Biochemist: The target is the immunity protein CdiI from Burkholderia pseudomallei: MNIDLQRRYDSSDDFFSLGGSVVMKLSADAAIAVCERAGQHGLVVARIEGGIWHFPGFEARLDCIWDGIDPPVDVGVAEQNNLAAAEFVRSESQEHDVFVVTAPEITGW

The starting antibody Fv is: VH: QITLKESGPTLVKPTQTLTLTCTFSGFSLSTIAEVFSWIRQPPGKALEWLALILFAEDTENNPSLKSRLTVTKDTSKNQVVLTMTNMDPVDTATYYCARYDGGYGAYYWGQGTLVTVSS VL: DIQMTQSPSSLSTSVGDRVTITCRASQGIGNNLAWYQQKPGKAPKLLIYEASKLQSGVASRFSGSGSGTDFTFTISSLQPEDVATYFCQQLKYYPLTFGQGTKLEIK

In silico complex, binder last:
């Protein structure tokens, strides 16, 4: 199944099942869940780009960008990083309602 | 050392489409997650932000230029490309590409290229 | 669009003097403001980001302050090499507007 680029997804399950890294626009709740569950899927959150959802599009905001650690990394380092990514989305969710998560495999791009 | 260099025509005629390429080098893994922007400066005037492209290739354009602007990125060539349609003499300016360090401001700039729009 | 009103438009002062330049945003932008230095024929150089944070490699005589709508850029003791035009830029709302600039000269 293809990712709908004009849709904001509300489920982290869609992210993992459809390969949402880099391309999927996520709600804040979905993005938090993606960050918290990424380690279970062997992923590290390398970047988050967020902003304002204006159906059918995304207004990217420069004050809503987070850079994580790049793979390869240890599982423990990835877990700590991914929890920090989740906290970033929580702190931004008051003002920003759409997030794009880049989450490569822990073993490398 | 990260460097950015603008390339493209220095003279275009009114109504023509301008295509400018920004090539970056000094590449490291940490730089693939950056924001790239186009900014222009008419001779002796203030800087004007034109457009940007994020890592995930989402773009934002200056609304005063409407659909005249398209920004794309080709990571295999280390390039960001600006296309600007329907050029007019008022678009005569030095065009810069710039890289933002996260969302903090334009940290790296190219030297700029003067584009003159004249018959 | 957010208008960035920068003042003064030009300033002539002596080496060693304190220089103050202001920017006012037409709407609140939090701390999403950058200050740039531009010398003739050169690209701008980022000096201050997030209103008050000094960019790496920038001399400590440069500083910034403010939040919301009113922002100040300061050179604590003017040096000959600081002759340039200074610009602010807001980074919160599109378009990412610049101030009109302050041309700084030495008497």
């Amino acid at each position: 199944m293809n990712i709908d680029l004009q849709r904001r997804y509300d489920s982290s399950d869609d992210f993992f099942s459809l390969g949402g890294s880099v391309v999927m626009k996520l709600s804040a709740d979905a993005a938090i869940a993606v960050c918290e569950r990424a380690g279970q899927h062997g992923l590290v959150v390398a970047r988050i780009e967020g902003g304002i959802w204006h159906f059918p599009g995304f207004e990217a905001r420069l004050d809503c960008i987070w850079d994580g650690i790049d793979p390869p990394v240890d599982v423990g380092v990835a877990e700590q990083n991914n929890l920090a990514a989740a906290e970033f989305v929580r702190s931004e969710s008051q003002e920003h309602d759409v997030f794009v998560v880049t989450a490569p495999e822990i073993t490398g791009w | 050392q990260i460097t950015l260099k603008e390339s493209g025509p220095t003279l275009v005629k009114p109504t023509q489409t301008l295509t400018l390429t920004c090539t970056f080098s000094g590449f490291s893994l940490s730089t693939i997650a950056e924001v790239f922007s186009w900014i222009r400066q008419p001779p002796g005037k203030a800087l004007e932000w034109l457009a940007l492209i994020l890592f995930a290739e989402d773009t934002e354009n200056n609304p005063s230029l409407k659909s005249r602007l398209t920004v794309t990125k080709d990571t295999s060539k280390n390039q960001v490309v600006l296309t600007m349609t329907n050029m007019d003499p008022v678009d005569t300016a030095t065009y810069y590409c710039a890289r933002y360090d996260g969302g903090y401001g334009a940290y790296y700039w190219g030297q700029g290229t003067l584009v003159t729009v004249s018959s | 669009d957010i208008q960035m009103t920068q003042s003064p438009s030009s300033l002539s002062t002596s080496v060693g003097d304190r220089v103050t330049i202001t920017c006012r945003a037409s709407q609140g932008i939090g701390n999403n403001l950058a200050w740039y230095q531009q010398k003739p024929g050169k690209a701008p150089k980022l000096l201050i980001y997030e209103a008050s944070k000094l960019q790496s490699g920038v001399a400590s005589r440069f500083s910034g302050s403010g939040s919301g709508t009113d922002f100040t850029f300061t050179i604590s003791s003017l040096q000959p090499e600081d002759v340039a035009t200074y610009f602010c830029q807001q980074l919160k709302y599109y378009p990412l507007t610049f101030g009109q600039g302050t041309k700084l000269e030495i008497k």

Structural biologist: All structures and effects here come from comparing computed predictions, not from measurements.

Biochemist: I number each chain sequentially, marking antibody residues HC (heavy) or LC (light) and leaving target residues unmarked. Is CdiI predicted to be bound less tightly after HC E34M, HC V35D, HC L54F and LC G30R?

Structural biologist: Initially, HC E34 grazes R47, HC V35 touches L62, HC L54 meets E49 and A60, and LC G30 has no steady partner. No, the prediction is tighter binding, so this becomes the best design so far. HC F54 lies against A60, R61, L62 and I65, while salt bridges join HC D35 to R47 and LC R30 to E95. HC M34 makes no lasting contact. Covering a largely nonpolar patch and pairing charges may both help, but their shares are unknown.

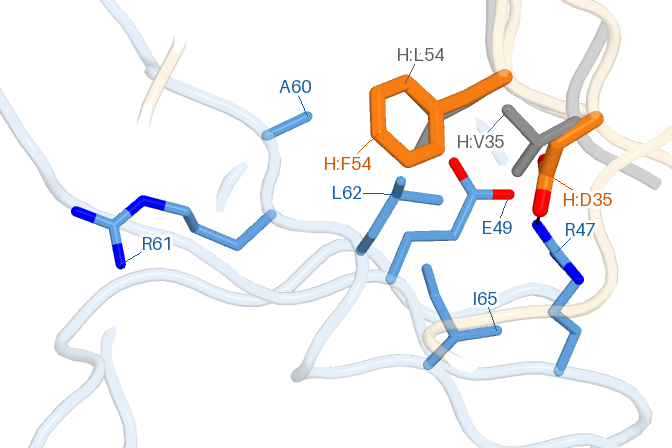
HC L54F and HC V35D near R47, A60, L62 and I65, with old side chains gray, new ones orange and target residues blue. These views use one predicted model apiece and draw its polar contacts as dashes; the text follows the consensus of the predictions, so the two can differ.

Biochemist: Is adding HC D35L, HC F54V, HC F55Y and LC L91Y predicted to be an improvement?

Structural biologist: HC D35 and HC F54 hold the contacts just described, HC F55 rests on R47 and T102, and LC L91 brushes L62. No, it is a large step backward. The antibody shifts: HC L35 meets E49 and I65, HC V54 meets F58, HC Y55 moves to V22 and V23, and LC Y91 touches L62. Losing both the salt bridge and the ring over the patch probably unsettles the fit.

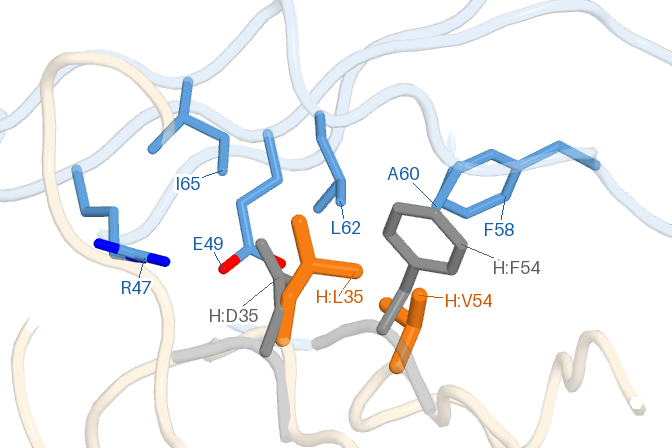
HC F54V and HC D35L near R47, E49, F58 and I65, with the old antibody overlaid on the new pose.

Biochemist: Does HC A33K tend to improve or spoil predicted binding?

Structural biologist: The alanine sits against R47. Lysine tends to improve predicted binding slightly, and it is carried forward. It keeps that contact, hydrogen-bonds to the backbones of A46 and G68, and forms a salt bridge with D70. Its long, positive side chain apparently reaches partners that alanine cannot.

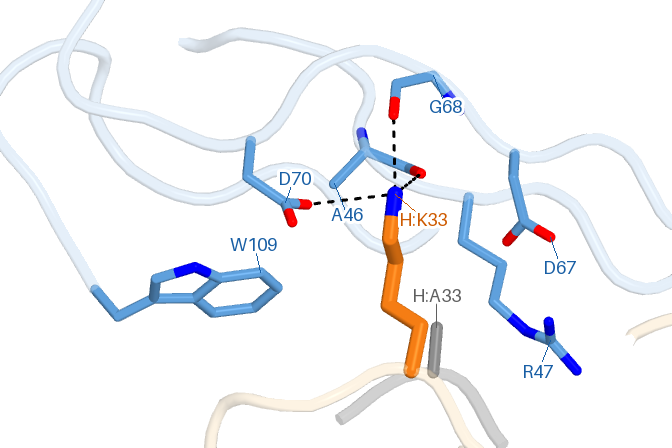
HC A33K with A46, R47, G68 and D70.

Biochemist: Is a design with HC K33G, HC E60Q, HC G102S and HC G103R expected to hold on more tightly?

Structural biologist: Besides the lysine's contacts, HC E60 touches E59 and hydrogen-bonds to the A60 backbone. Both glycines skim L62, and HC G102 also skims I65. Seemingly not; the modelled grip stays similar, so these are set aside. HC G33 makes a backbone hydrogen bond to R47, HC Q60 is scarcely engaged, and HC R103 finds no steady partner. HC S102 touches I65 and hydrogen-bonds to D67, perhaps offsetting the losses.

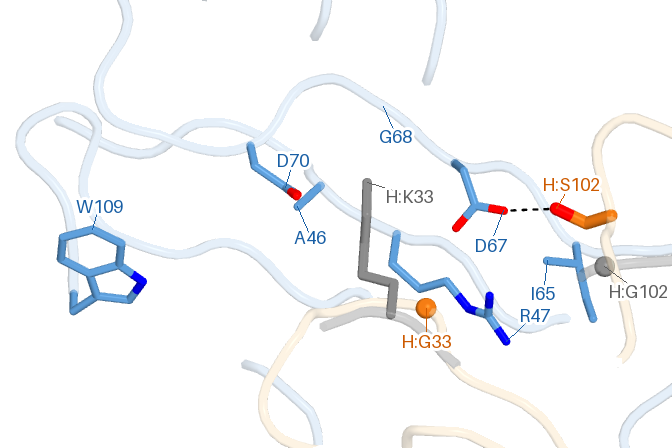
HC K33G and HC G102S with R47, I65, D67 and D70.

Biochemist: What happens to binding with HC D35G, HC D58T, HC G103S and LC K92L?

Structural biologist: HC D35 pairs with R47, while HC D58 pairs with K25 and touches F58. HC G103 grazes L62, and LC K92 bridges D63 and E95. Predicted binding likely stays put, and nothing is kept. HC T58 meets F58 and A60, LC L92 meets D63, and the other two make only faint contact. Salt bridges vanish, but relief of repulsion may compensate: both old aspartates sit near E49, and the old lysine near R61.

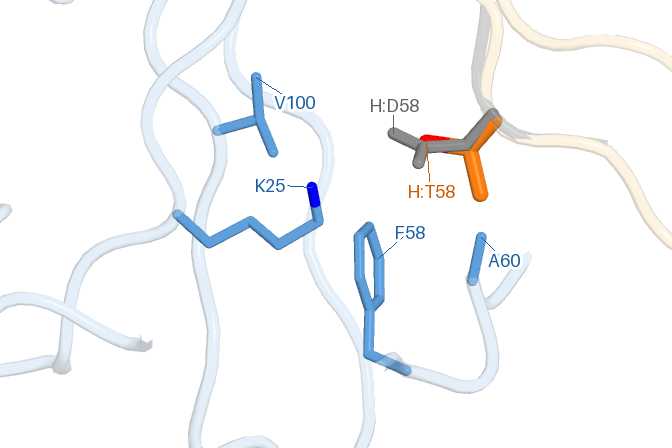
HC D58T with K25, F58, A60 and V100.

Biochemist: Is CdiI expected to be bound less tightly after HC K33G, HC F55W and HC D58T?

Structural biologist: HC K33 reaches A46, R47, G68 and D70, HC F55 now contacts R47, T102 and W109, and HC D58 meets K25 and F58. No, equally tightly by prediction, so the best design so far stands. HC W55 covers V22, R47 and T102, and HC T58 touches F58 and A60. HC G33 largely lets go, but HC I32 settles against A46, R47 and T102, possibly filling in.

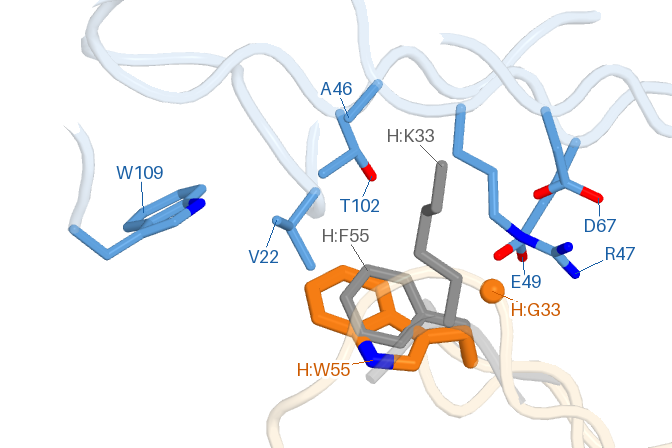
HC F55W and HC K33G with V22, A46, R47 and T102.

Biochemist: Are HC F54N, HC F55W and HC E60M a predicted improvement?

Structural biologist: HC F54 covers the patch around L62, HC F55 lies against R47, T102 and W109, and HC E60 engages E59 and A60. No, they are a major step backward. HC N54 hydrogen-bonds to E49 instead, HC W55 retains R47 and W109, and HC M60 keeps only E59. Since HC F55W is tolerated in the previous design, uncovering the patch or losing the A60 hydrogen bond seems the likelier cause.

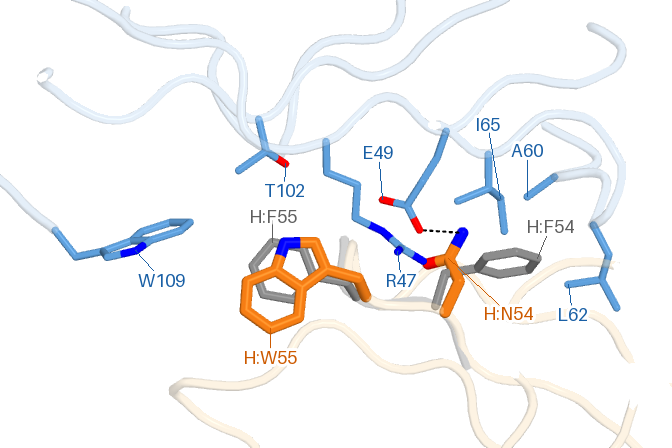
HC F54N and HC F55W with R47, E49, L62 and W109.

Biochemist: Do HC F55W, HC D58T and HC G103S tend to improve or spoil modelled binding?

Structural biologist: The phenylalanine touches R47, T102 and W109, the aspartate K25 and F58, and the glycine, faintly, L62. In the prediction they seem to do neither, and are dropped. HC W55 keeps the same partners, HC T58 retains F58, and HC S103 has no stable contact. The site facing HC 55 apparently accepts either aromatic ring.

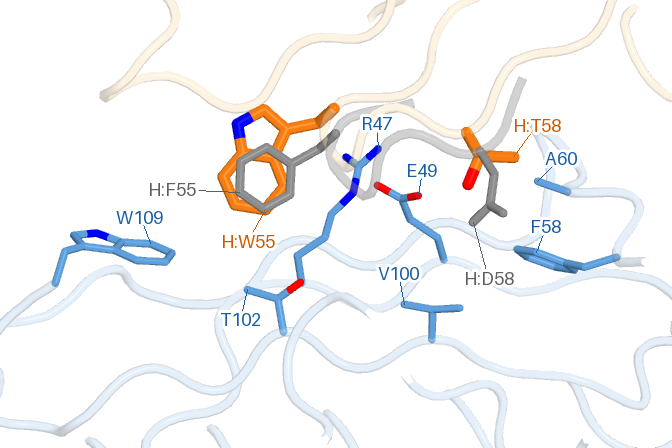
HC F55W and HC D58T with R47, F58, T102 and W109.

Biochemist: Is the antibody predicted to hold on more tightly with HC D58T, LC N32H, LC S52T and LC K92L?

Structural biologist: HC D58 pairs with K25, and LC K92 with D63 and E95. LC N32 brushes D63, and LC S52 is unengaged. Seemingly not; the computed grip is similar, and nothing carries forward. HC T58 contacts F58 and A60, LC L92 rests on D63, and the other two behave as before. LC R30 loses its bridge to E95. New packing may balance the lost charge pairs.

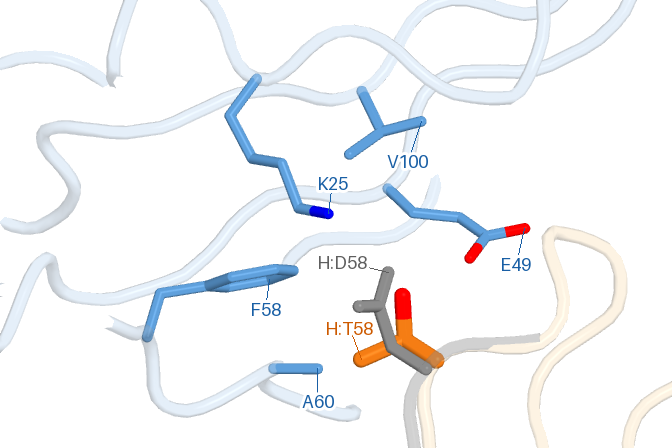
HC D58T with K25, E49, F58 and A60.

Biochemist: What happens with HC K33E, HC F55W and LC R30H?

Structural biologist: HC K33 pairs with D70, HC F55 covers R47, T102 and W109, and LC R30 bridges D63 and E95. Predicted binding likely goes down sharply. No reliable arrangement emerges, so there are no new contacts to interpret. Plausibly, glutamate repels D70, while a mostly neutral histidine replaces arginine poorly.

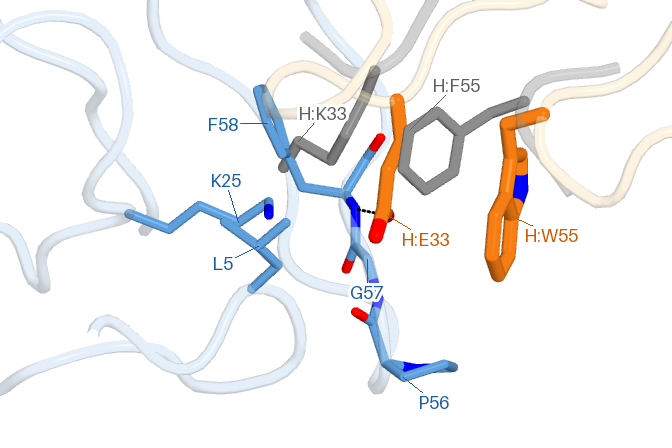
HC K33E and HC F55W with L5, K25, P56 and F58, with the old antibody overlaid on the new pose.

Biochemist: Is CdiI predicted to be bound less tightly after HC F54W alone?

Structural biologist: The phenylalanine sits against A60, R61, L62 and I65. Yes, far less tightly, according to the prediction. Tryptophan keeps those partners and adds E49, so its own contacts do not explain the drop. Its bulk may disturb its neighbours: HC L52 loses its packing against L62, and HC E60 against E59, although the light chain gains contacts.

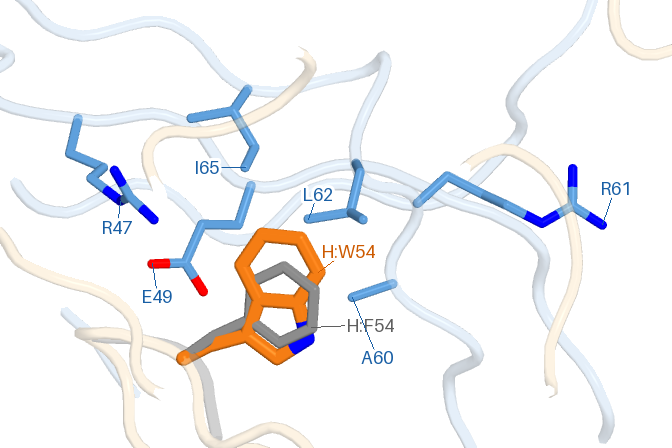
HC F54W with E49, A60, R61, L62 and I65.

Biochemist: Are HC T31I, HC K33G, HC E57D and HC D58N predicted to improve on the best design so far?

Structural biologist: HC T31 touches W109, HC K33 has its network around D70, HC E57 lacks a steady partner, and HC D58 meets K25 and F58. No, the result is roughly equal and is not kept. HC I31 and HC D57 are unengaged, HC G33 grazes R47 and D67, and HC N58 retains F58. Again HC I32 gains packing, which may compensate.

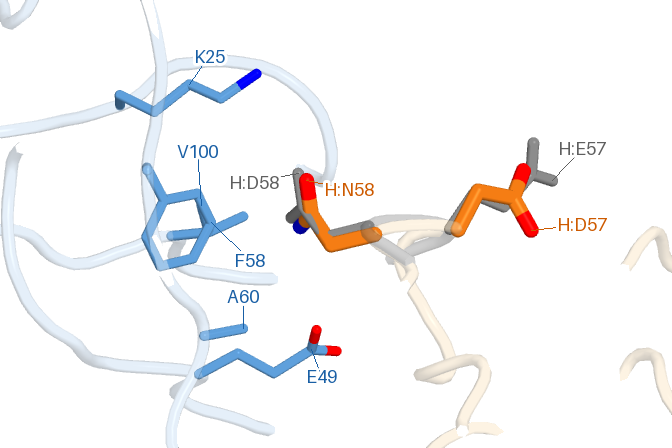
HC D58N and HC E57D with K25, E49 and F58.

Biochemist: Do HC E57G, HC G102S and LC K92L tend to improve or spoil computed binding?

Structural biologist: HC E57 has no lasting contact, HC G102 skims L62 and I65, and LC K92 bridges D63 and E95 beside the positive R61. They tend to improve predicted binding slightly, giving a new best design so far. HC G57 stays unengaged, while HC S102 touches I65 and hydrogen-bonds to D67. LC L92 rests on D63 and keeps a backbone hydrogen bond to R61. HC Y100 and LC L96 also gain contacts with L62. A closer fit there may explain the gain, but no single mutation can be credited.

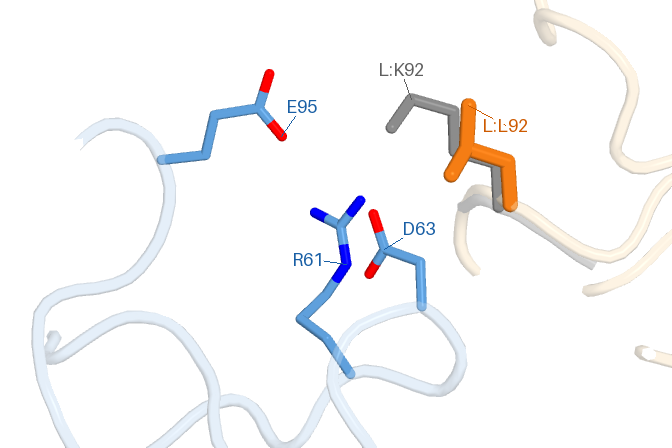
LC K92L with R61, D63 and E95.

Biochemist: Is adding HC M34K, HC D58T, HC Y107F and LC K53S expected to tighten the hold?

Structural biologist: HC D58 meets K25 and F58, HC Y107 brushes L62, and the others lack steady partners. Seemingly not; the predicted grip stays similar, so these are left out. Only HC T58 engages the target, at F58 and A60. Losing attraction to K25 may be balanced by escaping repulsion from E49.

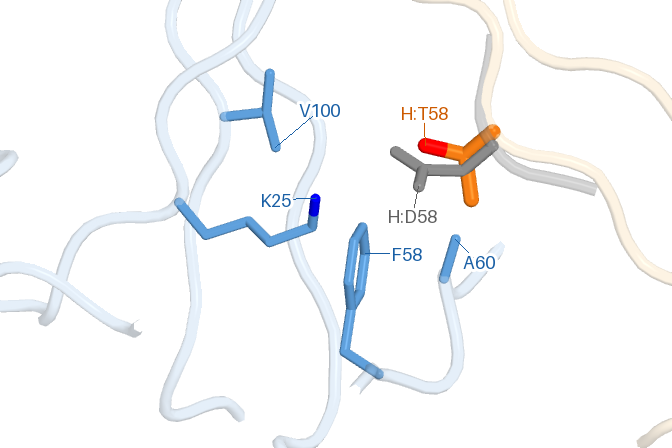
HC D58T with K25, F58, A60 and V100.

Biochemist: What happens to binding with HC L29P, HC K33G and HC E60Q?

Structural biologist: HC L29 is unengaged, HC K33 reaches A46, R47, G68 and D70, and HC E60 holds E59 and A60. Modelled binding likely stays put, and these are not adopted. HC P29 finds no partner, HC G33 bonds to R47 through its backbone, and HC Q60 loosens its contacts. Packing of HC S30 against W109, and HC I32 against A46 and R47, may make up the difference.

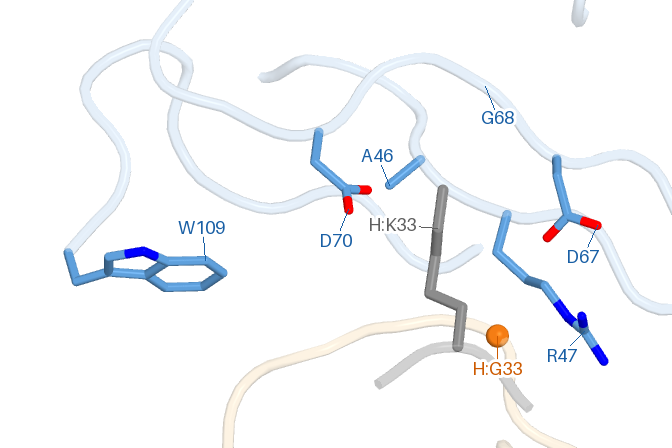
HC K33G with A46, R47, D70 and W109.

Biochemist: Which design is best overall?

Structural biologist: It carries HC A33K, HC E34M, HC V35D, HC L54F, HC E57G, HC G102S, LC G30R and LC K92L. Its interface is confidently modelled, and it is predicted to bind far better than the start: VH: QITLKESGPTLVKPTQTLTLTCTFSGFSLSTIKMDFSWIRQPPGKALEWLALIFFAGDTENNPSLKSRLTVTKDTSKNQVVLTMTNMDPVDTATYYCARYDSGYGAYYWGQGTLVTVSS VL: DIQMTQSPSSLSTSVGDRVTITCRASQGIRNNLAWYQQKPGKAPKLLIYEASKLQSGVASRFSGSGSGTDFTFTISSLQPEDVATYFCQQLLYYPLTFGQGTKLEIK

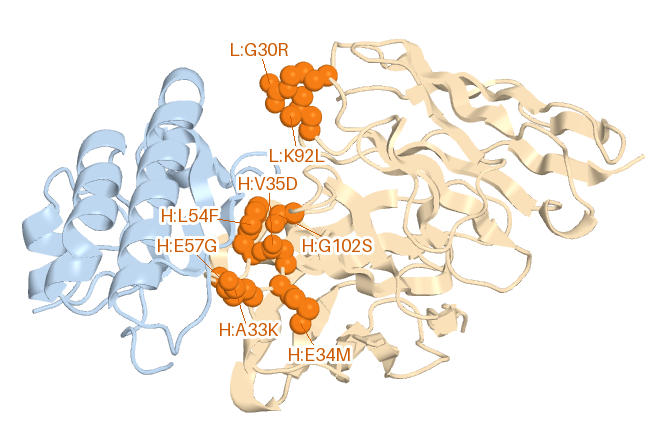
The final complex, with CdiI pale blue, the antibody pale orange and side chains that differ from the start as orange spheres.

Biochemist: What does CdiI want from a binder?

Structural biologist: The predictions favor phenylalanine at HC 54 over A60, R61, L62 and I65, supported by HC L52, HC Y100, LC Y93, LC Y94 and LC L96. They also favor an aromatic ring at HC 55 against R47, where phenylalanine and tryptophan both appear to fit.

Around that core, the favored design matches charges, with HC K33 facing D70, HC D35 facing R47, and LC R30 facing D63 and E95, and it offers D67 a small hydroxyl from HC S102. Not every salt bridge seems necessary, since HC 33, HC 35, HC 58 and LC 92 accept certain neutral residues in combination with other mutations.

The clearest thing to avoid is tryptophan at HC 54. Valine or asparagine there, glutamate at HC 33 and histidine at LC 30 are also suspect, though each appears only alongside other mutations.